The target is an Activator of Hsp90 ATPase homologue 1/2-like C-terminal domain-containing protein from Actinomycetes, and the binder is an antibody Fv with a heavy chain (H:) and a light chain (L:). Structures and outcomes alike are computed: each effect is a structure prediction model's estimate, and no experiment has confirmed any of them. Residues are numbered sequentially along each chain as shown.

Target: MAGQLRVHEDGRFAVRFERRLTHPAAKVWRALTETGLLREWFVDILDYDRSRLDFTPGAALRFAAEGMPDGEGTVVRCDPPRLLEYTWDGETLRWELHPDGAGCLLVFTNIVGDEDTAVAVKAGWAAGLDRLEDVLAADR

Starting design: VH: EVQLVESGGGLVQPGGSLRLSCAASEFDFDKYFMSWVRQAPGKGLEWVSVIGTDIARRYADSVKGRFTISRDSSKNTLYLQMNSLRAEDTAVYYCARMDVDTGFDYWGQGTLVTVSS VL: DIQMTQPPSPLFASVGDRVTITCRASQSIKNPHAWYQQKPGKAPKLLIYKASNLYSGVPSRFSGSGSETEFTLTISSLQPDDFATYYCQQISPSSITFGQGTKVEIK

The two are predicted to dock like this:
């Protein structure tokens, strides 16, 4: 539920979440990668019509929101339905899905530049993952 | 009425670090973007950073990699962690609330940061 | 980056004058455009948002107009309280930027 803080190998900070989901990895993968589903649970201030969230390996990402300049990122790795890793400015987001019976184990890791940021994003990601579970439960 | 009170400014040597705080009250902190804007002595306004209602954050090019904006909803407080400080970072730092429709509608009184040998 | 230019400064005026302050963007702006007033030793105050909307509590002698690259702030009849520095501001995909300011001084 709450994120676990760790010092990353390169001196940055990692916040790690684990969620045991009752949905197959393929279903969860769609919720992590399709803009139409991301708009229902992901970062709620994003303008999903202006953002570019195409998770093709090596693709450029755009994280647009009203009231601030756009964020940028790059897809580092995309191995459907098991691993999605991309950057958002100087930070990394890594999503892992491990099959587990009829469901899967979701492991999410956010790597950030300092401890204050790591502490600050824990609640936001915990709430976002709660919304993800709600979207999955709604059978959409 | 909305209150924004900055603190944590002071004198620091080049290469040093400083953490600014902005205590917010009299509004729903979680529903507004928050920003830092600075003003060097005798100069104009320069945007430093903005943080959204959740995790989204942006930085001016001049501070990227050195400054980190964060917020703590449980304390209604905005932070700016400033590392690797330079003489050109000397300024009054303002905390500002941002409404996405109207812009920076409330500002604190500012806190002075002086970076000097 | 979009540059916001405010010439000239200082702008000398007398009480009762109609004062127009210009702001030019280096590229066309579709994002919110705002004007702020600042007096010495004080924080800025929002005057105009979305180029032409008067912020709550701001006297009606202030107005804003413009779009794309050209924006103006107008004070229809300058009052003693209006001697201050005025900043325009924009938000773009790359940055948030302010003009360098226009100081309105007594003639």
């Amino acid at each position: 539920m709450a994120g676990q803080l760790r010092v990353h190998e390169d001196g940055r900070f990692a916040v790690r979440f684990e969620r045991r989901l009752t949905h197959p990895a393929a279903k969860v993968w769609r919720a992590l990668t399709e803009t139409g589903l991301l708009r229902e649970w992901f970062v709620d201030i994003l303008d999903y019509d202006r953002s570019r969230l195409d998770f093709t390996p090596g693709a450029a990402l755009r994280f647009a929101a009203e009231g601030m300049p756009d964020g940028e990122g790059t897809v580092v790795r995309c191995d459907p339905p098991r691993l999605l890793e991309y950057t958002w400015d100087g930070e990394t987001l890594r999503w892992e899905l491990h099959p587990d019976g009829a469901g899967c184990l979701l492991v999410f890791t956010n790597i950030v530049g300092d401890e204050d940021t790591a502490v600050a994003v824990k609640a936001g990601w915990a709430a976002g993952l709660d919304r993800l579970e709600d979207v999955l439960a709604a059978d959409r | 009425e909305v209150q924004l009170v900055e603190s944590g400014g002071g004198l620091v040597q080049p290469g040093g670090s400083l953490r600014l705080s902005c205590a917010a009250s009299e509004f729903d902190f979680d529903k507004y973007f928050m920003s830092w804007v600075r003003q060097a002595p005798g100069k104009g306004l320069e945007w430093v950073s903005v943080i959204g209602t959740d995790i989204a954050r942006r930085y001016a090019d001049s501070v990227k990699g050195r400054f980190t904006i964060s917020r703590d909803s449980s304390k209604n407080t905005l932070y700016l962690q400033m590392n690797s400080l330079r003489a050109e970072d000397t300024a009054v730092y303002y905390c500002a609330r941002m409404d996405v429709d109207t812009g920076f509608d409330y500002w604190g009184q500012g806190t002075l940061v002086t970076v000097s040998s | 980056d979009i540059q916001m230019t405010q010439p000239p400064s200082p702008l000398f005026a007398s009480v009762g004058d109609r004062v127009t302050i210009t702001c030019r963007a280096s590229q066309s702006i579709k994002n919110p455009h705002a004007w702020y007033q600042q007096k010495p030793g004080k924080a800025p105050k929002l005057l105009i948002y979305k180029a032409s909307n008067l912020y709550s509590g701001v006297p009606s002698r202030f107005s804003g107009s413009g779009s794309e690259t050209e924006f103006t702030l107008t004070i229809s009849s300058l009052q003693p309280d209006d001697f201050a520095t005025y900043y325009c501001q924009q938000i773009s995909p790359s940055s948030i930027t302010f003009g360098q300011g226009t100081k309105v001084e007594i003639k």

In the starting model, the heavy chain covers most of the site. In CDR-H2, H:I55 packs on target V43, V121 and W125, H:R57 forms a salt bridge with target E91, and H:R58 reaches target D89 and the loop around P69. H:D54 lies near target D44, a like charge, but also pairs with target R131. H:F33 in CDR-H1 packs on target I45, G67 and M68. CDR-L3 closes the other side, with L:I91, L:P93 and L:I96 against target G67 to D70. This design is the first current lead.

Trial 1 makes the mutation H:R58->Q in CDR-H2. The arginine forms a salt bridge with target D89, hydrogen-bonds to the backbone of target F63, P69 and D70, and packs on M68 to G71. Would one anticipate the variant to bind the target less well than the current lead?

Prediction: No; one would anticipate better binding. Q58 keeps packing on target P69 and hydrogen-bonds to D89, while H:V100 gains packing on target E66. The contact list is shorter, so it doesn't explain the gain; perhaps an uncharged side chain is less costly to bury. H:Q58 is carried forward.

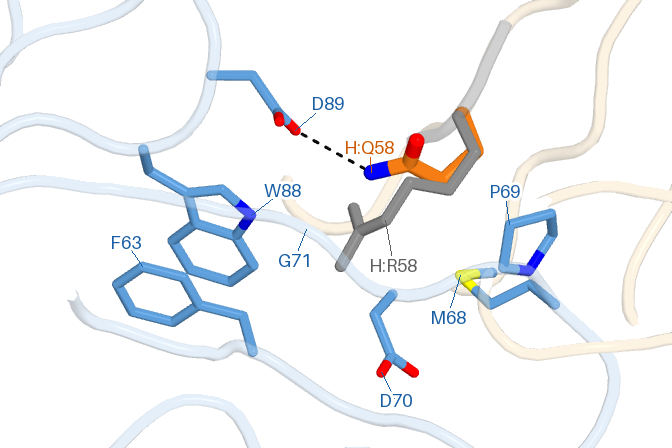
Close-up of H:R58->Q, with the old side chain in gray, the new one in orange and target residues, including M68, P69, D70 and D89, in blue. Dashes in these pictures mark polar contacts in a single prediction; the text follows the consensus of the predictions, so the two can differ.

Trial 2 makes the mutation L:I96->F in CDR-L3, where the isoleucine packs on target P69. We are trying to decide which designs to keep, so should this variant be expected to bind the target worse than the current lead?

Prediction: Yes, far worse than the reference. The model no longer places the binder with confidence, so F96 has no contacts to interpret. A likely reason is that the larger ring is too bulky here. L:I96 stays.

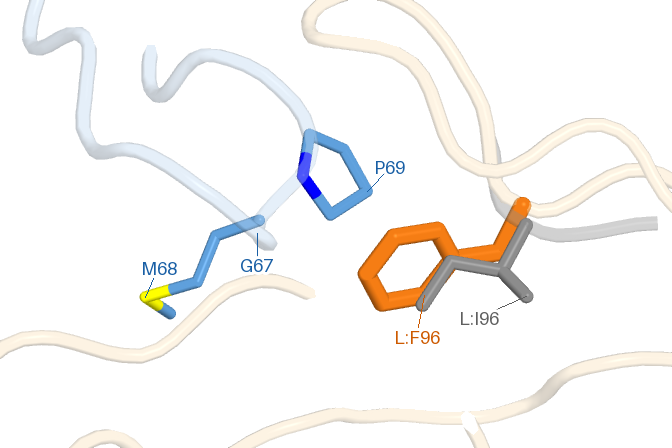
Close-up of L:I96->F beside target G67, M68 and P69.

Trial 3 pairs H:Q58->Y in CDR-H2 with H:M98->N in CDR-H3. Q58 packs on target P69 and hydrogen-bonds to D89; M98 packs on target G67. Say whether the pair raises predicted binding.

Prediction: It doesn't; it lowers it sharply. Neither new residue has a reliable modelled position. Tyrosine is bulkier than glutamine, and asparagine is more polar than methionine, but the trial can't show which mutation does the harm. Both are dropped.

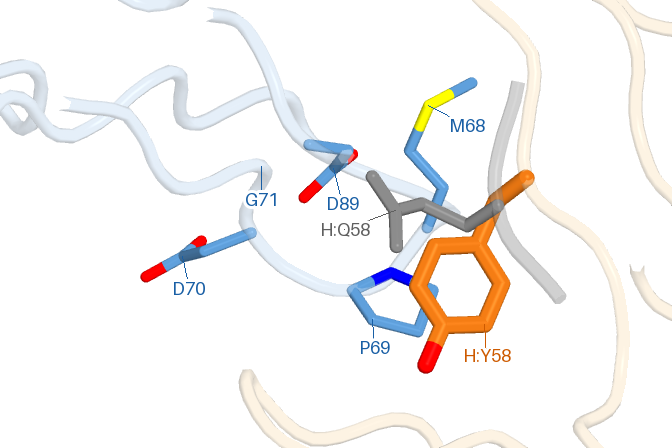
Close-up of H:Q58->Y near target M68, P69, D70, G71 and D89.

Trial 4 makes the mutation H:R57->T in CDR-H2. The arginine's salt bridge with target E91 is its listed contact. Predict the direction in which this mutation shifts affinity for the target.

Prediction: Downward; affinity likely drops by a large margin. No dependable placement emerges for T57. Threonine is short and uncharged, so it can't replace the salt bridge, which is probably why the variant suffers. H:R57 stays.

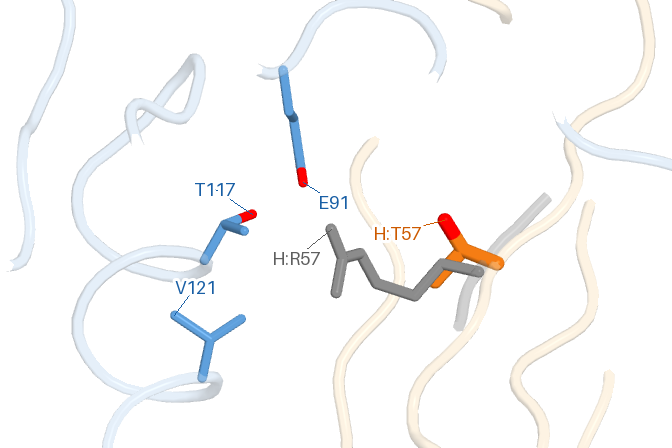
Close-up of H:R57->T, the variant laid onto the earlier design's pose, with target E91, T117 and V121.

Trial 5 makes the mutation L:I91->Y in CDR-L3. The isoleucine packs on target G67 and M68. Would one anticipate the variant to bind the target less well than the current lead?

Prediction: Yes, much weaker binding is anticipated. The modelled interface loses its certainty, leaving no contacts to read for Y91. Tyrosine is larger and carries a polar hydroxyl, so it may not fit where the compact isoleucine does. L:I91 stays.

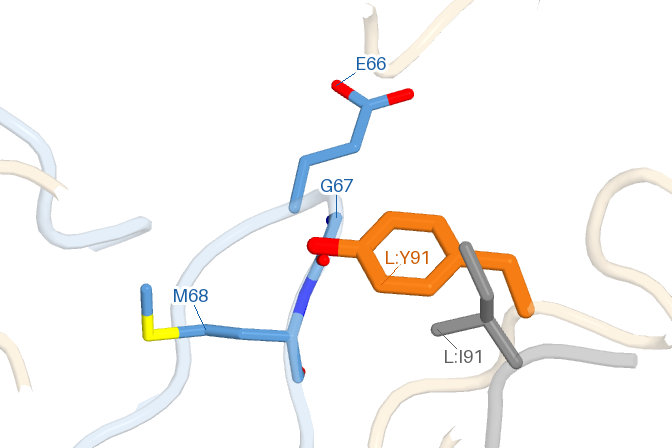
Close-up of L:I91->Y, the variant laid onto the earlier design's pose, with target E66, G67 and M68.

Trial 6 makes the mutation L:P93->L in CDR-L3. The proline packs on target D70 and shares a backbone-to-backbone hydrogen bond with it. We want to know which designs to keep, so should this variant be expected to bind the target worse than the current lead?

Prediction: Yes, far worse than the reference. L93 can't be placed reliably. Leucine also has a backbone, so the lost contact isn't explained by side chain alone; proline's stiffness may help hold the loop in shape. L:P93 stays.

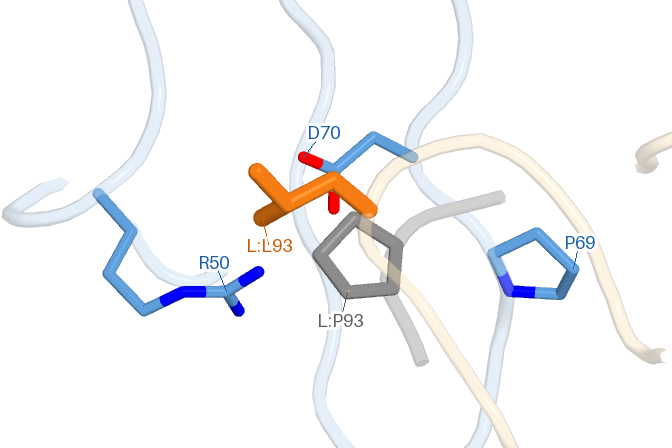
Close-up of L:P93->L near target R50, P69 and D70.

Trial 7 pairs H:F33->M in CDR-H1 with H:I55->W in CDR-H2. F33 packs on target I45, G67 and M68; I55 now packs on target V43, W88, G124 and W125. Say whether the pair raises predicted binding.

Prediction: It doesn't; it lowers it by a wide margin. The model settles on no trustworthy arrangement for either residue. Tryptophan may be too large for the space I55 fills, but the loss of the F33 ring could matter too, and the pair can't separate them. Both are dropped.

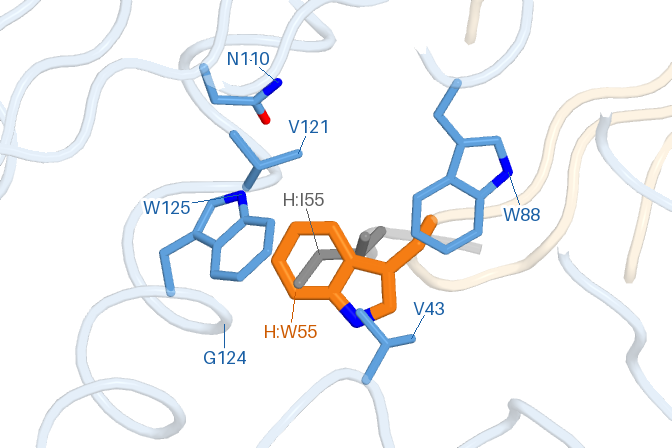
Close-up of H:I55->W with target V43, W88, N110, V121, G124 and W125.

Trial 8 makes the mutation H:I55->R, at the same CDR-H2 position among target V43, W88, G124 and W125. Predict the direction in which it shifts affinity for the target.

Prediction: Downward; affinity likely drops steeply. R55 gets no confident placement. The likely reason is that a long, charged side chain suits these mostly hydrophobic neighbors poorly. H:I55 stays.

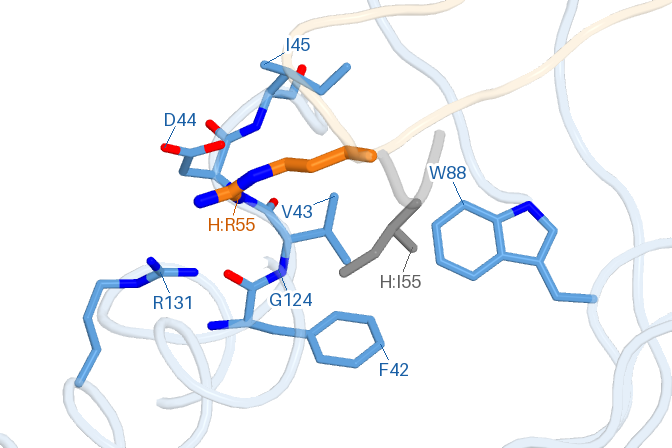
Close-up of H:I55->R, the variant laid onto the earlier design's pose, with target residues including V43, D44, W88, G124 and R131.

Trial 9 makes a gentler mutation at that position, H:I55->L, where isoleucine has the same target neighbors. Would one anticipate the variant to bind the target less well than the current lead?

Prediction: Yes, much weaker binding is anticipated, and again the predicted complex is uncertain. Leucine is as hydrophobic and about as large as isoleucine, so neither property explains the loss. The difference in branching may matter, which would suggest a tight demand on shape. H:I55 stays.

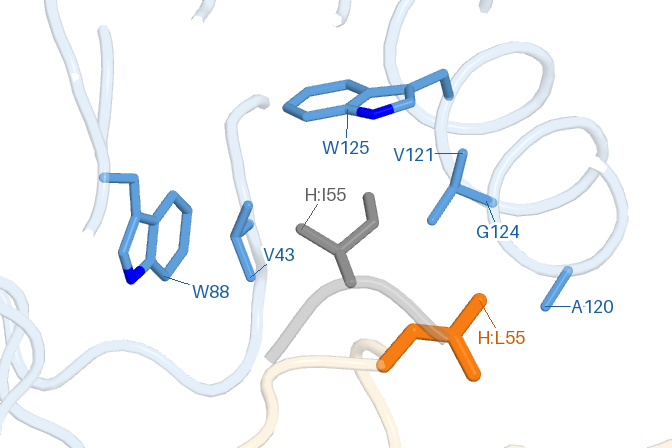
Close-up of H:I55->L, the variant laid onto the earlier design's pose, with target V43, W88, A120, V121, G124 and W125.

Trial 10 makes the mutation H:D54->Y in CDR-H2. In the current lead, the aspartate packs on target A120. We are choosing which designs to keep, so should this variant be expected to bind the target worse than the current lead?

Prediction: No, it should bind better. Y54 packs on target V121, G124 and W125. H:R57 gains a hydrogen bond to target T117 and packs on it, while H:T68 loses its hydrogen bond to target D114. An aromatic ring probably suits this hydrophobic patch better than a charged aspartate. H:Y54 is carried forward.

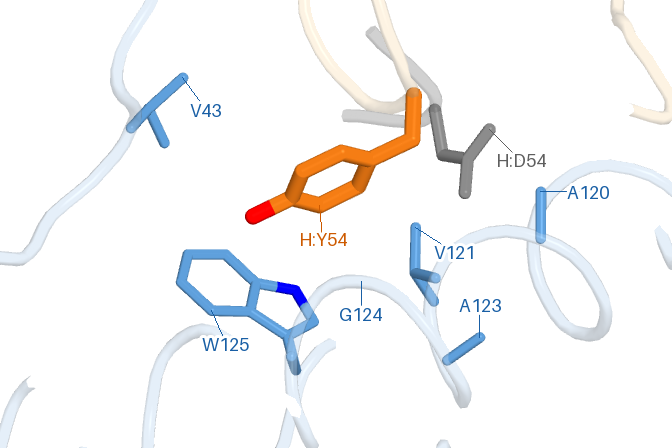
Close-up of H:D54->Y with target V43, A120, V121, A123, G124 and W125.

Trial 11 makes the mutation H:R57->N in CDR-H2. The arginine now forms salt bridges with target E91 and D114, and both packs on and hydrogen-bonds to T117. Say whether the mutation raises predicted binding.

Prediction: It doesn't; it lowers it greatly. N57 has no reliable position in the model. Asparagine is polar but shorter and uncharged, so the salt bridges are probably what is missed. H:R57 stays.

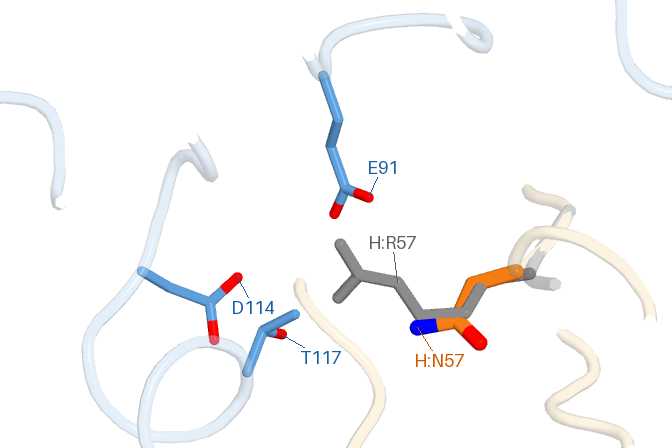
Close-up of H:R57->N, the variant laid onto the earlier design's pose, with target E91, D114 and T117.

Trial 12 makes the mutation H:Q58->E in CDR-H2. The glutamine packs on target P69 and hydrogen-bonds to D89 and to the backbone of D70. Predict the direction in which the mutation shifts affinity for the target.

Prediction: Downward; affinity likely drops far. E58 holds no lasting contact with the target, and H:R57 loses its packing on T117. Glutamate is close to glutamine in size but negatively charged, so repulsion from target D89 and D70 is a plausible cause. H:Q58 stays.

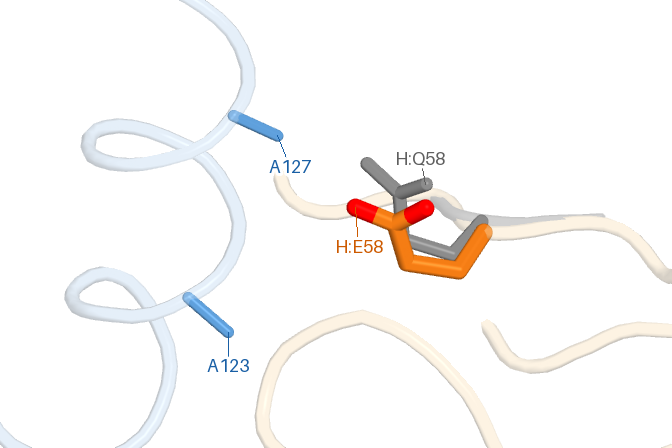
Close-up of H:Q58->E, the old binder laid onto the new pose, with target A123 and A127.

Trial 13 pairs H:R57->H in CDR-H2 with L:S95->I in CDR-L3. R57 has its salt bridges to target E91 and D114 and its contacts with T117; S95 only grazes target P69. Would one anticipate the variant to bind the target less well than the current lead?

Prediction: Yes, much weaker binding is anticipated, with neither residue confidently placed. Histidine is shorter than arginine and often uncharged, so it may not replace the salt bridges, but a contribution from I95 can't be ruled out. Both mutations are dropped.

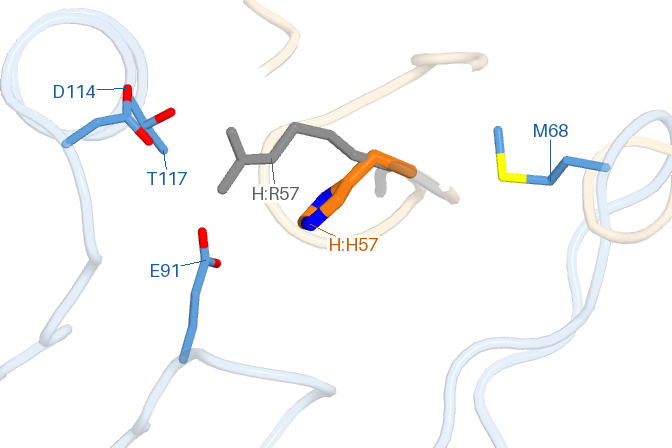
Close-up of H:R57->H, the variant laid onto the earlier design's pose, with target M68, E91, D114 and T117.

Trial 14 pairs H:F33->Y in CDR-H1 with H:Y54->F in CDR-H2. F33 packs on target I45, G67 and M68; Y54 packs on target V121, G124 and W125. We must decide which designs to keep, so should this variant be expected to bind the target worse than the current lead?

Prediction: No, it should bind better. Y33 keeps the packing of F33 and adds a hydrogen bond to the backbone of target E66; F54 keeps the packing of Y54 and adds target V43. The added contacts may explain the gain, but the pair doesn't show how much each mutation contributes. Both are carried forward.

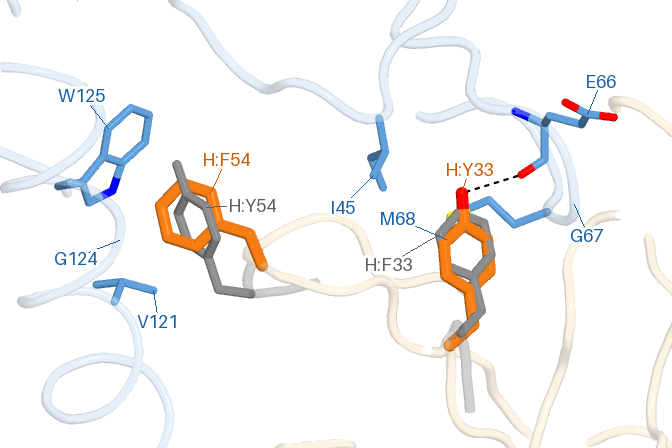
Close-up of H:F33->Y and H:Y54->F with target I45, E66, G67, M68, V121, G124 and W125.

The overall best is therefore the starting design with H:F33->Y, H:D54->F and H:R58->Q, predicted to bind far better than the start.

Final design: VH: EVQLVESGGGLVQPGGSLRLSCAASEFDFDKYYMSWVRQAPGKGLEWVSVIGTFIARQYADSVKGRFTISRDSSKNTLYLQMNSLRAEDTAVYYCARMDVDTGFDYWGQGTLVTVSS VL: DIQMTQPPSPLFASVGDRVTITCRASQSIKNPHAWYQQKPGKAPKLLIYKASNLYSGVPSRFSGSGSETEFTLTISSLQPDDFATYYCQQISPSSITFGQGTKVEIK

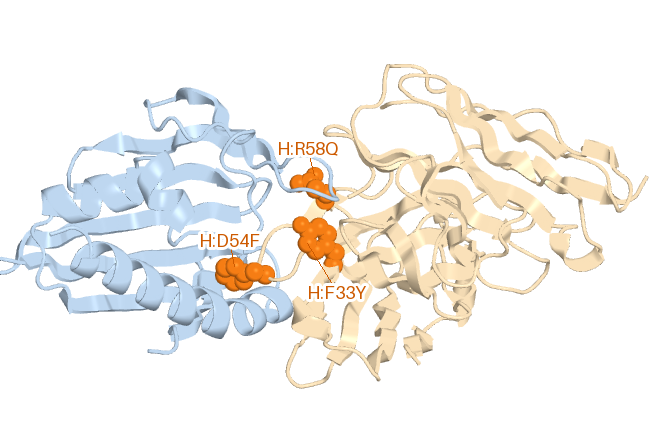
The whole final complex, with the target in pale blue, the binder in pale orange and the side chains that differ from the start as orange spheres.

What does this target want from a binder? The predictions favor a CDR-H2 that joins hydrophobic packing to one well-placed positive charge. At H:54, an aromatic side chain is favored over aspartate beside target V121, G124 and W125; phenylalanine is in the best design, though its edge over tyrosine was never isolated. At H:55, isoleucine is favored: arginine and even leucine are predicted to do much worse alone, as is tryptophan when paired with another mutation. At H:57, arginine is favored opposite target E91; threonine and asparagine fail in prediction, as does histidine in a pair. At H:58, neutral glutamine is favored over arginine and, by far, over glutamate, which adds negative charge near target D89 and D70. Tyrosine there fails only in a pair, so its own effect is unclear.

At H:33, an aromatic ring against target I45, G67 and M68 appears in every lead, and tyrosine may add a useful hydrogen bond, though it was tested only in company. In CDR-L3, the predictions favor keeping isoleucine at L:91 and L:96 and proline at L:93, around target G67 to D70. The effects of changing H:M98 or L:S95 alone remain open. Overall, the predictions advise against extra bulk at the CDR-L3 isoleucines, loss of the charge at H:57, and negative charge at H:58.